Editing a nanobody against a Mucilaginibacter nucleotidyltransferase domain

The target is a nucleotidyltransferase domain-containing protein from Mucilaginibacter, possibly just one domain of it. The site is a largely helical surface, mixing aromatic and acidic side chains, with a loop and a strand alongside. The binder is a 126-residue nanobody. Every structure and effect described here is a model's prediction, plausible but never measured.

Target sequence: MDAIVADNLEEIKLLMQKHGVVKASLFGSAAKDTMTAESDVDFLVNFDSGLSIAEYGDNYFELIYALENLLQREVEIIAEKTLSNPYLIESINNSKVSLL

Starting nanobody: QVQLVESGGGLVQAGGSLRLSCAASGNLHSLRAVGWYRQTPGSQRELVATINIYGGGYAGNTNYVDSVKGRFTISGDNAKNTVYLQMSSLKPEDTAVYYCNLLDLDFDTGYPYRYWGQGTQVTVSS

Predicted structure:
Amino acid sequence: MDAIVADNLEEIKLLMQKHGVVKASLFGSAAKDTMTAESDVDFLVNFDSGLSIAEYGDNYFELIYALENLLQREVEIIAEKTLSNPYLIESINNSKVSLL
Amino acid sequence: QVQLVESGGGLVQAGGSLRLSCAASGNLHSLRAVGWYRQTPGSQRELVATINIYGGGYAGNTNYVDSVKGRFTISGDNAKNTVYLQMSSLKPEDTAVYYCNLLDLDFDTGYPYRYWGQGTQVTVSS
Repeated sequence: MDAIVADNLEEIKLLMQKHGVVKASLFGSAAKDTMTAESDVDFLVNFDSGLSIAEYGDNYFELIYALENLLQREVEIIAEKTLSNPYLIESINNSKVSLL
Repeated sequence: QVQLVESGGGLVQAGGSLRLSCAASGNLHSLRAVGWYRQTPGSQRELVATINIYGGGYAGNTNYVDSVKGRFTISGDNAKNTVYLQMSSLKPEDTAVYYCNLLDLDFDTGYPYRYWGQGTQVTVSS
């Protein structure tokens, strides 16, 4: 786990919970400790199933902004419910590190 | 297809003002938010300001990073499908390429779309 995530882990978890995330994992270069200066920070998340689609959308985008402000780096969030590519799913599962 | 065009950049003296524009065109599903980012060479894009669309207009919540708070104002013109960044009290450290970012949600699928413009250069001389 890259230091950018490890050093901010408690604040990341609080932001995720505030925005309705019930499960979260780090994946990609930050999880494999292979980040470069151009690497995004990649999160796989599950939102509370009780959110309306409007609440889900607003929370999704607010969470991106909050994390990018915290980490001073571009962040990608993938909602697990939108995954359909089996190669991407396998790649994420091979690298992911549970955060919440 | 959706396209974003930033404009309004240029050279300005320290203490001066600029107004950036981000005009969106194309077929959106449901526009949820617009953000302004900036980037200097060798760095990642950093967030500057956001406006969340709420209730079908540009009257949503605004947020700013601490370094621009009180100096920059994000706003929208719903009639022109345009979002603005009013920059005042500009400093040399505000020199960057400024990018607009549009966040669009397909309510049928829940798929979030994120679109970027090509950027506009802002240069603040001392």

Numbering runs sequentially along each chain and follows no antibody scheme. At the outset, the binder's Ala33, Leu47, Thr50 and Leu103 gather around target Tyr65, while CDR3 lies across the target's Ile53, Tyr56, Tyr60 and Phe61. Binder Arg32 and Arg114 pair with target Asp58 and Glu68, respectively. This design is our first reference. Each step edits the current reference, and edits are dropped unless the variant replaces it.

We begin with Asp104Asn + Phe107Ser in CDR3, and the predicted affinity comes out behind the reference. Asp104 only grazes target Phe61, whereas Phe107 rests against the target's Ile53 and Ala54. The variant cannot be placed reliably on the target. A small, polar serine would leave that hydrophobic patch uncovered, which is a reasonable suspect, though the edits are not separated.

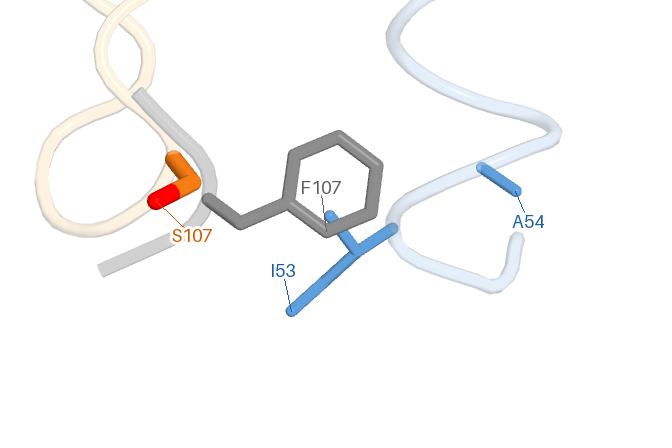
Phe107Ser beside target Ile53 and Ala54, with the old side chain in gray, the new one in orange and target residues in blue. Only one of the repeated predictions is pictured each time, with dashes for its possible hydrogen bonds; the discussion ignores those that don't recur across predictions.

Following Arg114Pro, also in CDR3, the complex shows impaired binding in the model. The arginine forms a salt bridge with target Glu68, and without it no convincing pose emerges. Proline removes the charge and constrains the backbone, and either could account for the loss.

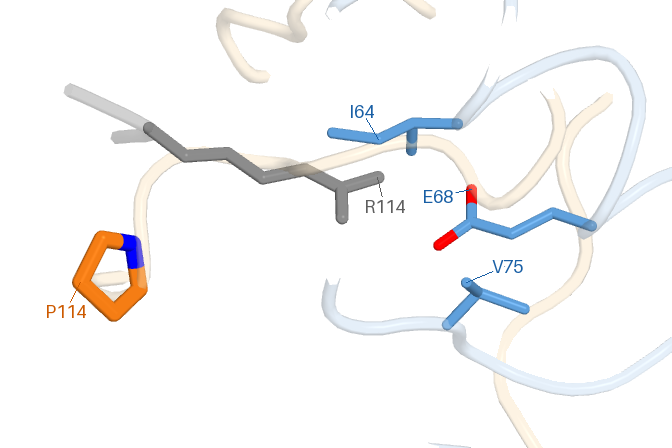
Arg114Pro, overlaid on the earlier design's pose, with target Ile64, Glu68 and Val75.

For Thr109Ser + Pro112Leu in CDR3, the prediction is an improvement. Thr109 has no lasting contact, while serine brushes the target's Lys81 and Thr82. Leu112 lies against target Tyr60 and Phe61 just as proline did, and binder Asn52 now reaches Phe61 too. A larger, more flexible hydrophobic residue may fit those rings better, but the credit belongs to the pair, which goes into the new reference.

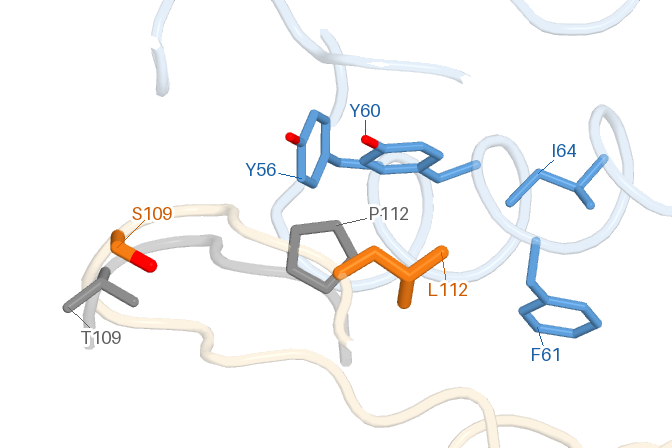
Pro112Leu and Thr109Ser with target Tyr56, Tyr60, Phe61 and Ile64.

Next is Thr50Ile in CDR2, which gives a much looser predicted binder than the reference. Threonine sits against target Tyr65; with isoleucine, the model finds no dependable arrangement. Both branch at the beta carbon, so the likely trouble is the extra bulk or the missing hydroxyl. More hydrophobicity beside an aromatic ring is not automatically useful.

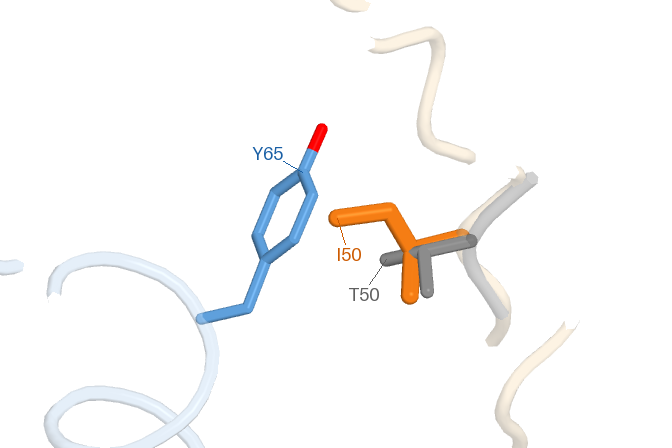
Thr50Ile near target Tyr65, superimposed on the earlier design's pose.

Leu105Gly in CDR3 is likely to be detrimental to binding. The leucine covers the target's Tyr56 and Gly57, and the glycine variant has no well-defined docking. Deleting the side chain presumably gives up buried hydrophobic surface and loosens the loop at the same time.

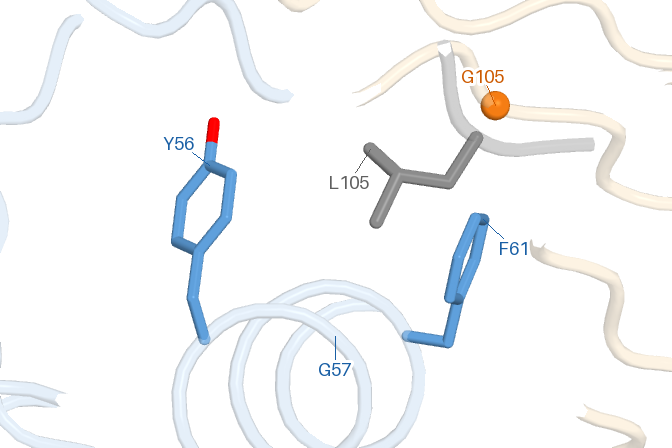
Leu105Gly with target Tyr56, Gly57 and Phe61.

With Asn52Asp + Phe107Asp, the computed affinity falls short of the reference. Asn52 in CDR2 touches target Phe61, and Phe107 touches target Ile53; the variant's pose is uncertain. Asp52 would bring negative charge near target Glu62, to which the asparagine hydrogen-bonded in the starting design, and Asp107 would set a charge against a hydrophobic residue. Either could be costly.

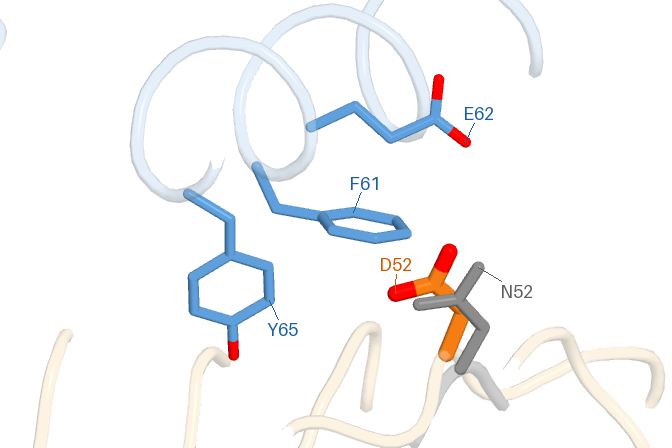
Asn52Asp, laid over the earlier design's pose, with target Phe61, Glu62 and Tyr65.

After Gly35Lys + Leu105Tyr, modelled binding is severely impaired. Gly35 in CDR1 lies at the very edge of contact with target Tyr65, and Leu105 meets the target's Tyr56 and Gly57. Both edits add bulk close to the target, and no trustworthy complex results. Crowding is plausible, but I cannot assign it to either position.

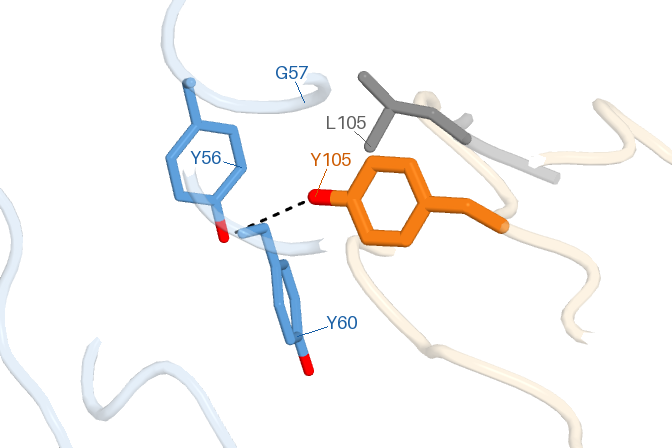
Leu105Tyr with target Tyr56, Gly57 and Tyr60.

Ala33Leu, in CDR1, amounts to a predicted setback. The alanine's methyl group nestles against the target's Phe61 and Tyr65, and with leucine the binder no longer settles into a clear position. I infer that those rings approach closely enough to favor a small side chain.

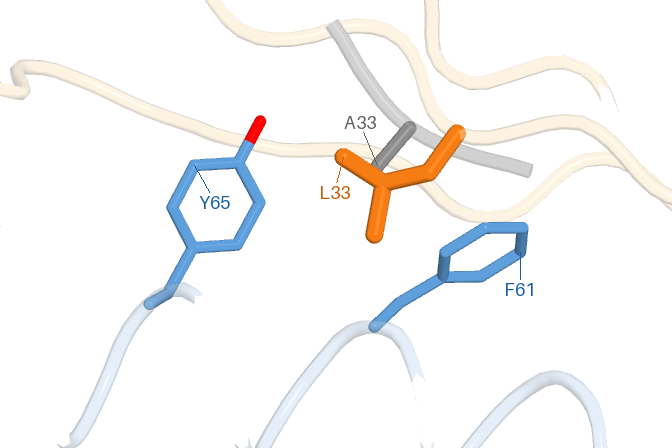
Ala33Leu beside target Phe61 and Tyr65.

The next edit is Tyr111Val in CDR3, and it yields a tighter binder in the model. Valine keeps the tyrosine's contact with target Thr82. Farther off, framework Gln44 gains contact with target Ala37, including a hydrogen bond to its backbone, and leaves target Glu74. A compact, beta-branched residue may suit the loop's shape, although the local contacts do not explain the gain. Val111 joins the reference.

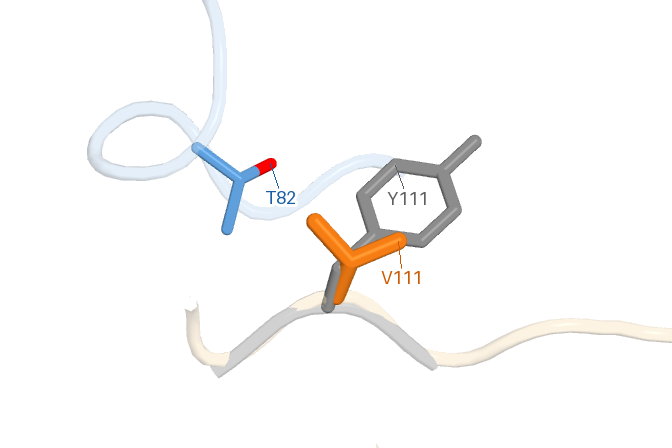
Tyr111Val beside target Thr82.

Thr50Leu + Leu105Tyr is expected to be strongly detrimental. In the reference, Thr50 contacts target Tyr65 and Leu105 contacts target Tyr56; the variant lacks a credible pose. Leucine fits the suspicion raised by isoleucine, that position 50 dislikes larger hydrophobic residues. Tyr105 again arrives with a partner edit, so its own cost remains unknown.

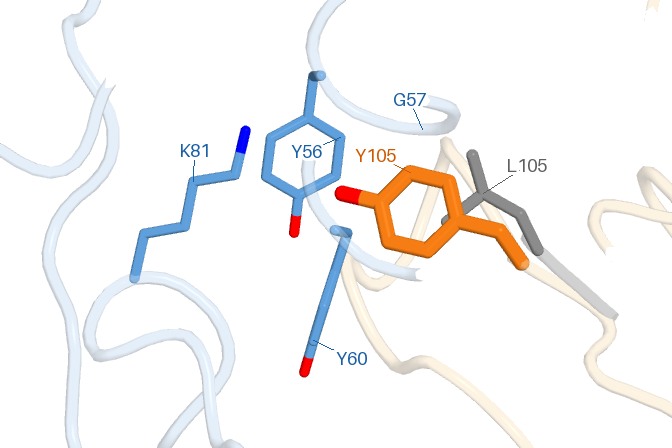
Leu105Tyr, mapped onto the earlier design's pose, with target Tyr56, Gly57, Tyr60 and Lys81.

The predicted affinity of the Ser109Asn variant trails the reference. Both side chains merely skim target Thr82 from CDR3, so the amide buys no new interaction. Binder Gln44 loses its close fit against target Ala37, but that is a distant change, and the contacts offer no clear explanation.

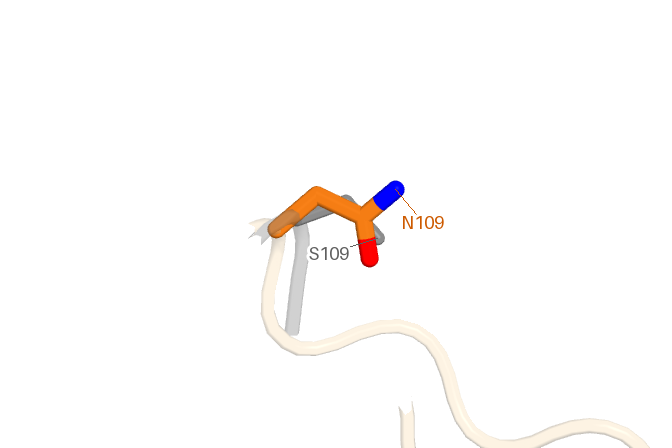
Ser109Asn, with no target residue near enough to be drawn.

Following Val111Leu, the complex shows much poorer computed binding. Valine leans on target Thr82, whereas the leucine variant cannot be docked with any certainty. Size alone is an unlikely cause, since the larger tyrosine was accommodated here. Shape may matter more: valine branches next to the backbone and could restrain CDR3 in a way leucine does not.

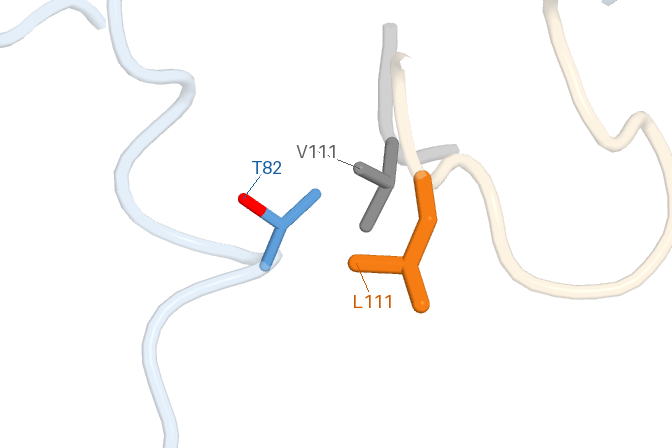
Val111Leu beside target Thr82.

For Arg32Pro + Ala33Ile in CDR1, the model reports a large setback. Arg32 bridges to target Asp58 and lies against target Phe61, and proline keeps neither interaction. Ile33 still touches the target's Phe61 and Tyr65, but binder Asn52 loses Phe61 and Gln44 loses its fit against target Ala37. The missing arginine, a stiffened backbone and extra bulk at 33 could all contribute.

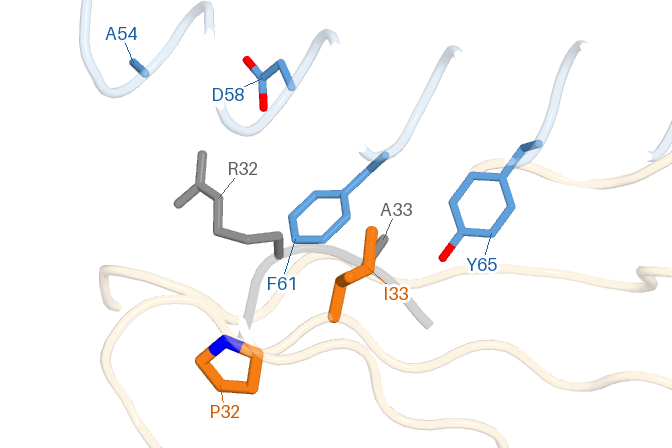
Ala33Ile and Arg32Pro with target Ala54, Asp58, Phe61 and Tyr65.

Now comes Leu103Ile + Arg114Lys in CDR3, giving a far looser predicted binder. Leu103 fits against the target's Phe61 and Tyr65, while Arg114 both pairs with target Glu68 and hydrogen-bonds to the backbone of target Val75. Conservative as the edits look, the pose becomes unreliable. Isoleucine moves the branch point, and lysine keeps the charge but lacks the guanidinium group that can serve several acceptors at once. Either may matter.

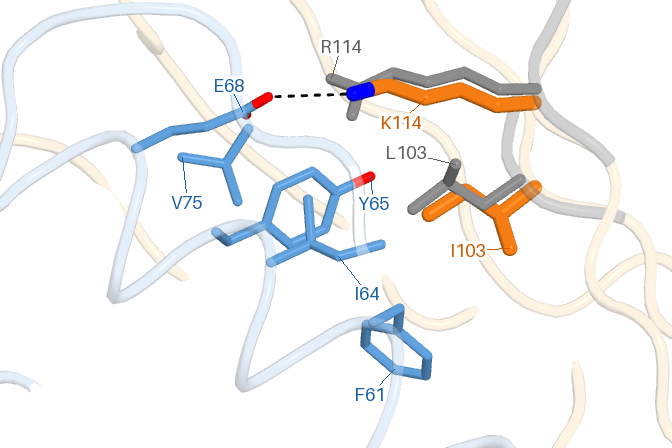
Arg114Lys and Leu103Ile with target Phe61, Ile64, Tyr65, Glu68 and Val75.

Tyr54Met + Gly110Asn is likely to harm binding considerably. Binder Tyr54 in CDR2 lies against target Asp58 and hydrogen-bonds to target Glu62, while the backbone of Gly110 in CDR3 bonds to target Tyr56. The model cannot settle on a complex for the variant. Methionine has no hydroxyl to offer, and asparagine could disturb a turn that relies on glycine, but the effects cannot be disentangled.

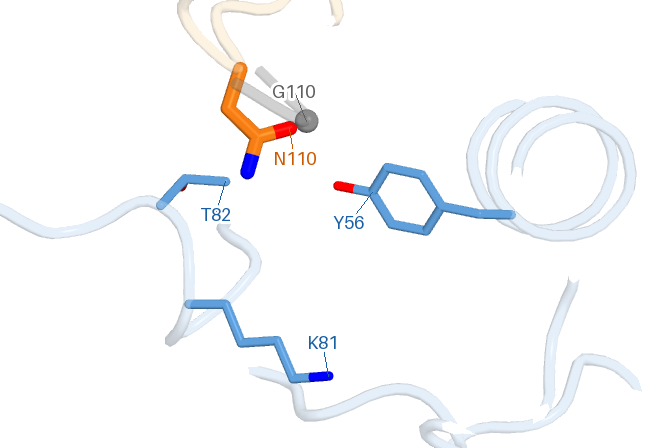
Gly110Asn with target Tyr56, Lys81 and Thr82.

With Phe107Leu, the predicted affinity comes out ahead. Leucine preserves the hydrophobic contact with target Ile53, and the surrounding interface adjusts: binder Asn52 hydrogen-bonds to target Glu62, Leu103 reaches target Ile64, and Leu105 reaches target Phe61. The smaller side chain may let CDR3 seat more closely. Binder Arg32 loses both target Asp58 and Phe61, and Gln44 its fit against target Ala37, so those contacts appear dispensable. This variant becomes the reference.

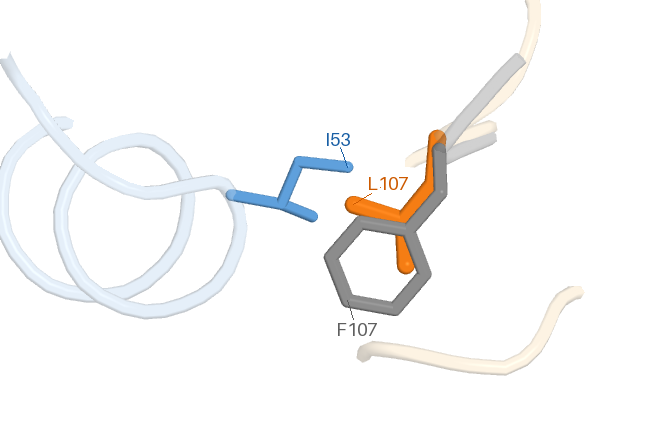
Phe107Leu beside target Ile53.

After Gly35Arg + Asn52Ser, modelled binding is weaker. Arg35 makes a salt bridge with target Glu68, where glycine only skirted target Tyr65. Ser52 retains the asparagine's hydrogen bond to target Asp58 but loses the one to Glu62. Elsewhere, binder Asn61, Leu107 and Arg114 gain contacts, while Ala33 parts from target Tyr65, and framework Tyr37 and Gln44 lose their hydrogen bonds to target Glu68 and Ala37. The new salt bridge apparently does not repay what the pair disrupts.

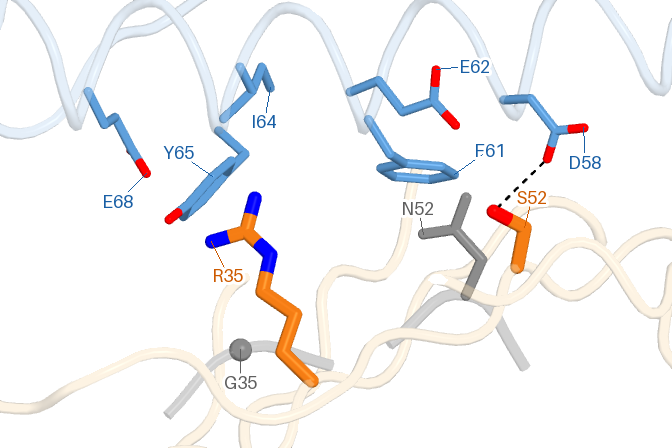
Asn52Ser and Gly35Arg with target Asp58, Phe61, Glu62, Ile64, Tyr65 and Glu68.

Leu105Gln + Arg114Trp is, by prediction, a major setback. Leu105 now sits among the target's Tyr56, Tyr60 and Phe61, and Arg114 still holds target Glu68 and the Val75 backbone. No persuasive pose survives the change. Glutamine puts a polar amide among aromatic rings and tryptophan abolishes the charge pairing, so both are plausible culprits.

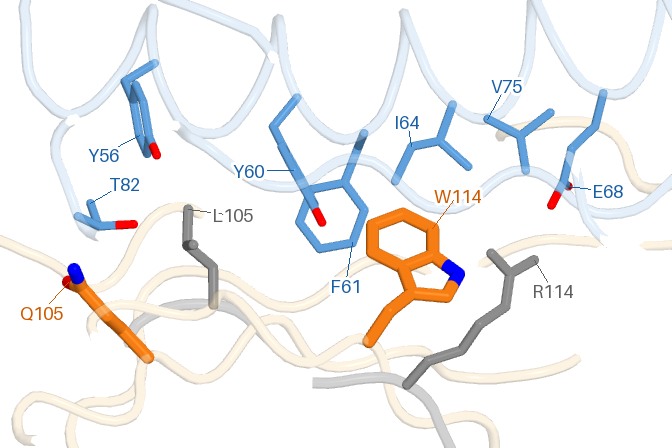
Arg114Trp and Leu105Gln with target Tyr56, Tyr60, Phe61, Ile64, Glu68, Val75 and Thr82.

We turn to Gly57Asn + Leu107Phe, and the result is a much tighter predicted binder than the reference. Binder position 57, in CDR2, has no persistent target contact as either residue. The restored Phe107 lies against the target's Tyr56 and Lys81, where leucine lay against Ile53. Binder Tyr54 moves onto the target's Ile53 and Ala54, and framework Asn61 hydrogen-bonds to target Asp58. Meanwhile, binder Tyr37 and Gln44 lose their hydrogen bonds, and Arg45 its salt bridge with target Glu74.

Both edits are kept. This design differs from the reference made by Tyr111Val only in having Asn57, so that residue is what lifts it above that earlier design. It presumably acts indirectly, perhaps by reshaping CDR2 and shifting how the nanobody sits. Whether it would also help alongside Leu107 is untested.

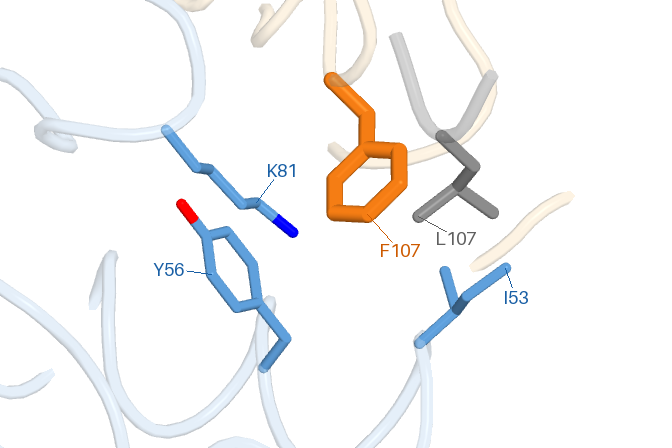
Leu107Phe with target Ile53, Tyr56 and Lys81.

That last variant is the best of the run, predicted to bind far better than the start and with a confidently modelled interface. Its net changes are Gly57Asn + Thr109Ser + Tyr111Val + Pro112Leu.

Final nanobody: QVQLVESGGGLVQAGGSLRLSCAASGNLHSLRAVGWYRQTPGSQRELVATINIYGGNYAGNTNYVDSVKGRFTISGDNAKNTVYLQMSSLKPEDTAVYYCNLLDLDFDSGVLYRYWGQGTQVTVSS

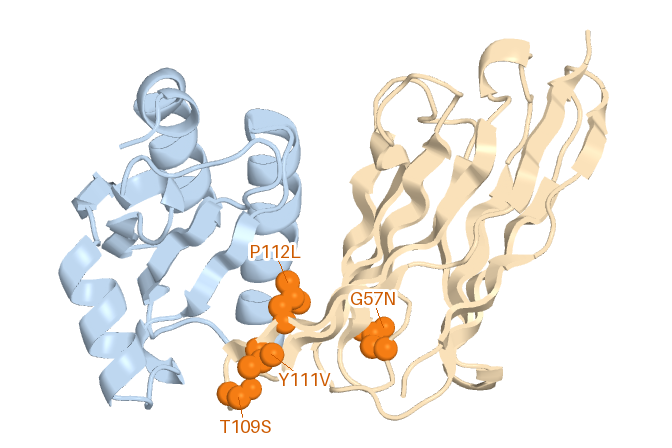
The final complex, with the target in pale blue, the binder in pale orange and side chains that differ from the start as orange spheres.

What the predictions favor, then, is close-fitting, mostly hydrophobic cover for the target's aromatic residues. Around target Phe61 and Tyr65, that means a small Ala33, a compact Thr50, and leucines at binder positions 31, 47 and 103. Leu105 and Leu112 cover target Tyr60. Position 107 should stay hydrophobic, with leucine preferred alongside Gly57 and phenylalanine serving in the best design, where binder Tyr54 covers target Ile53. Valine is preferred at 111, serine over asparagine at 109, and asparagine at 57 when Phe107 is present.

The acidic residues call for hydrogen-bond donors and well-placed positive charge. Binder Asn52 and Asn61 engage target Asp58 and Glu62, and Arg114 ends up pairing with target Glu68 and Glu76 while bonding to the Val75 backbone. The predictions argue against enlarging binder positions 33 or 50, stripping the side chain from 105, putting leucine at 111 or replacing Arg114. On the weaker evidence of paired edits, they also discourage long basic residues at 35, aspartate or serine at 52, tyrosine or glutamine at 105, and polar residues at 107.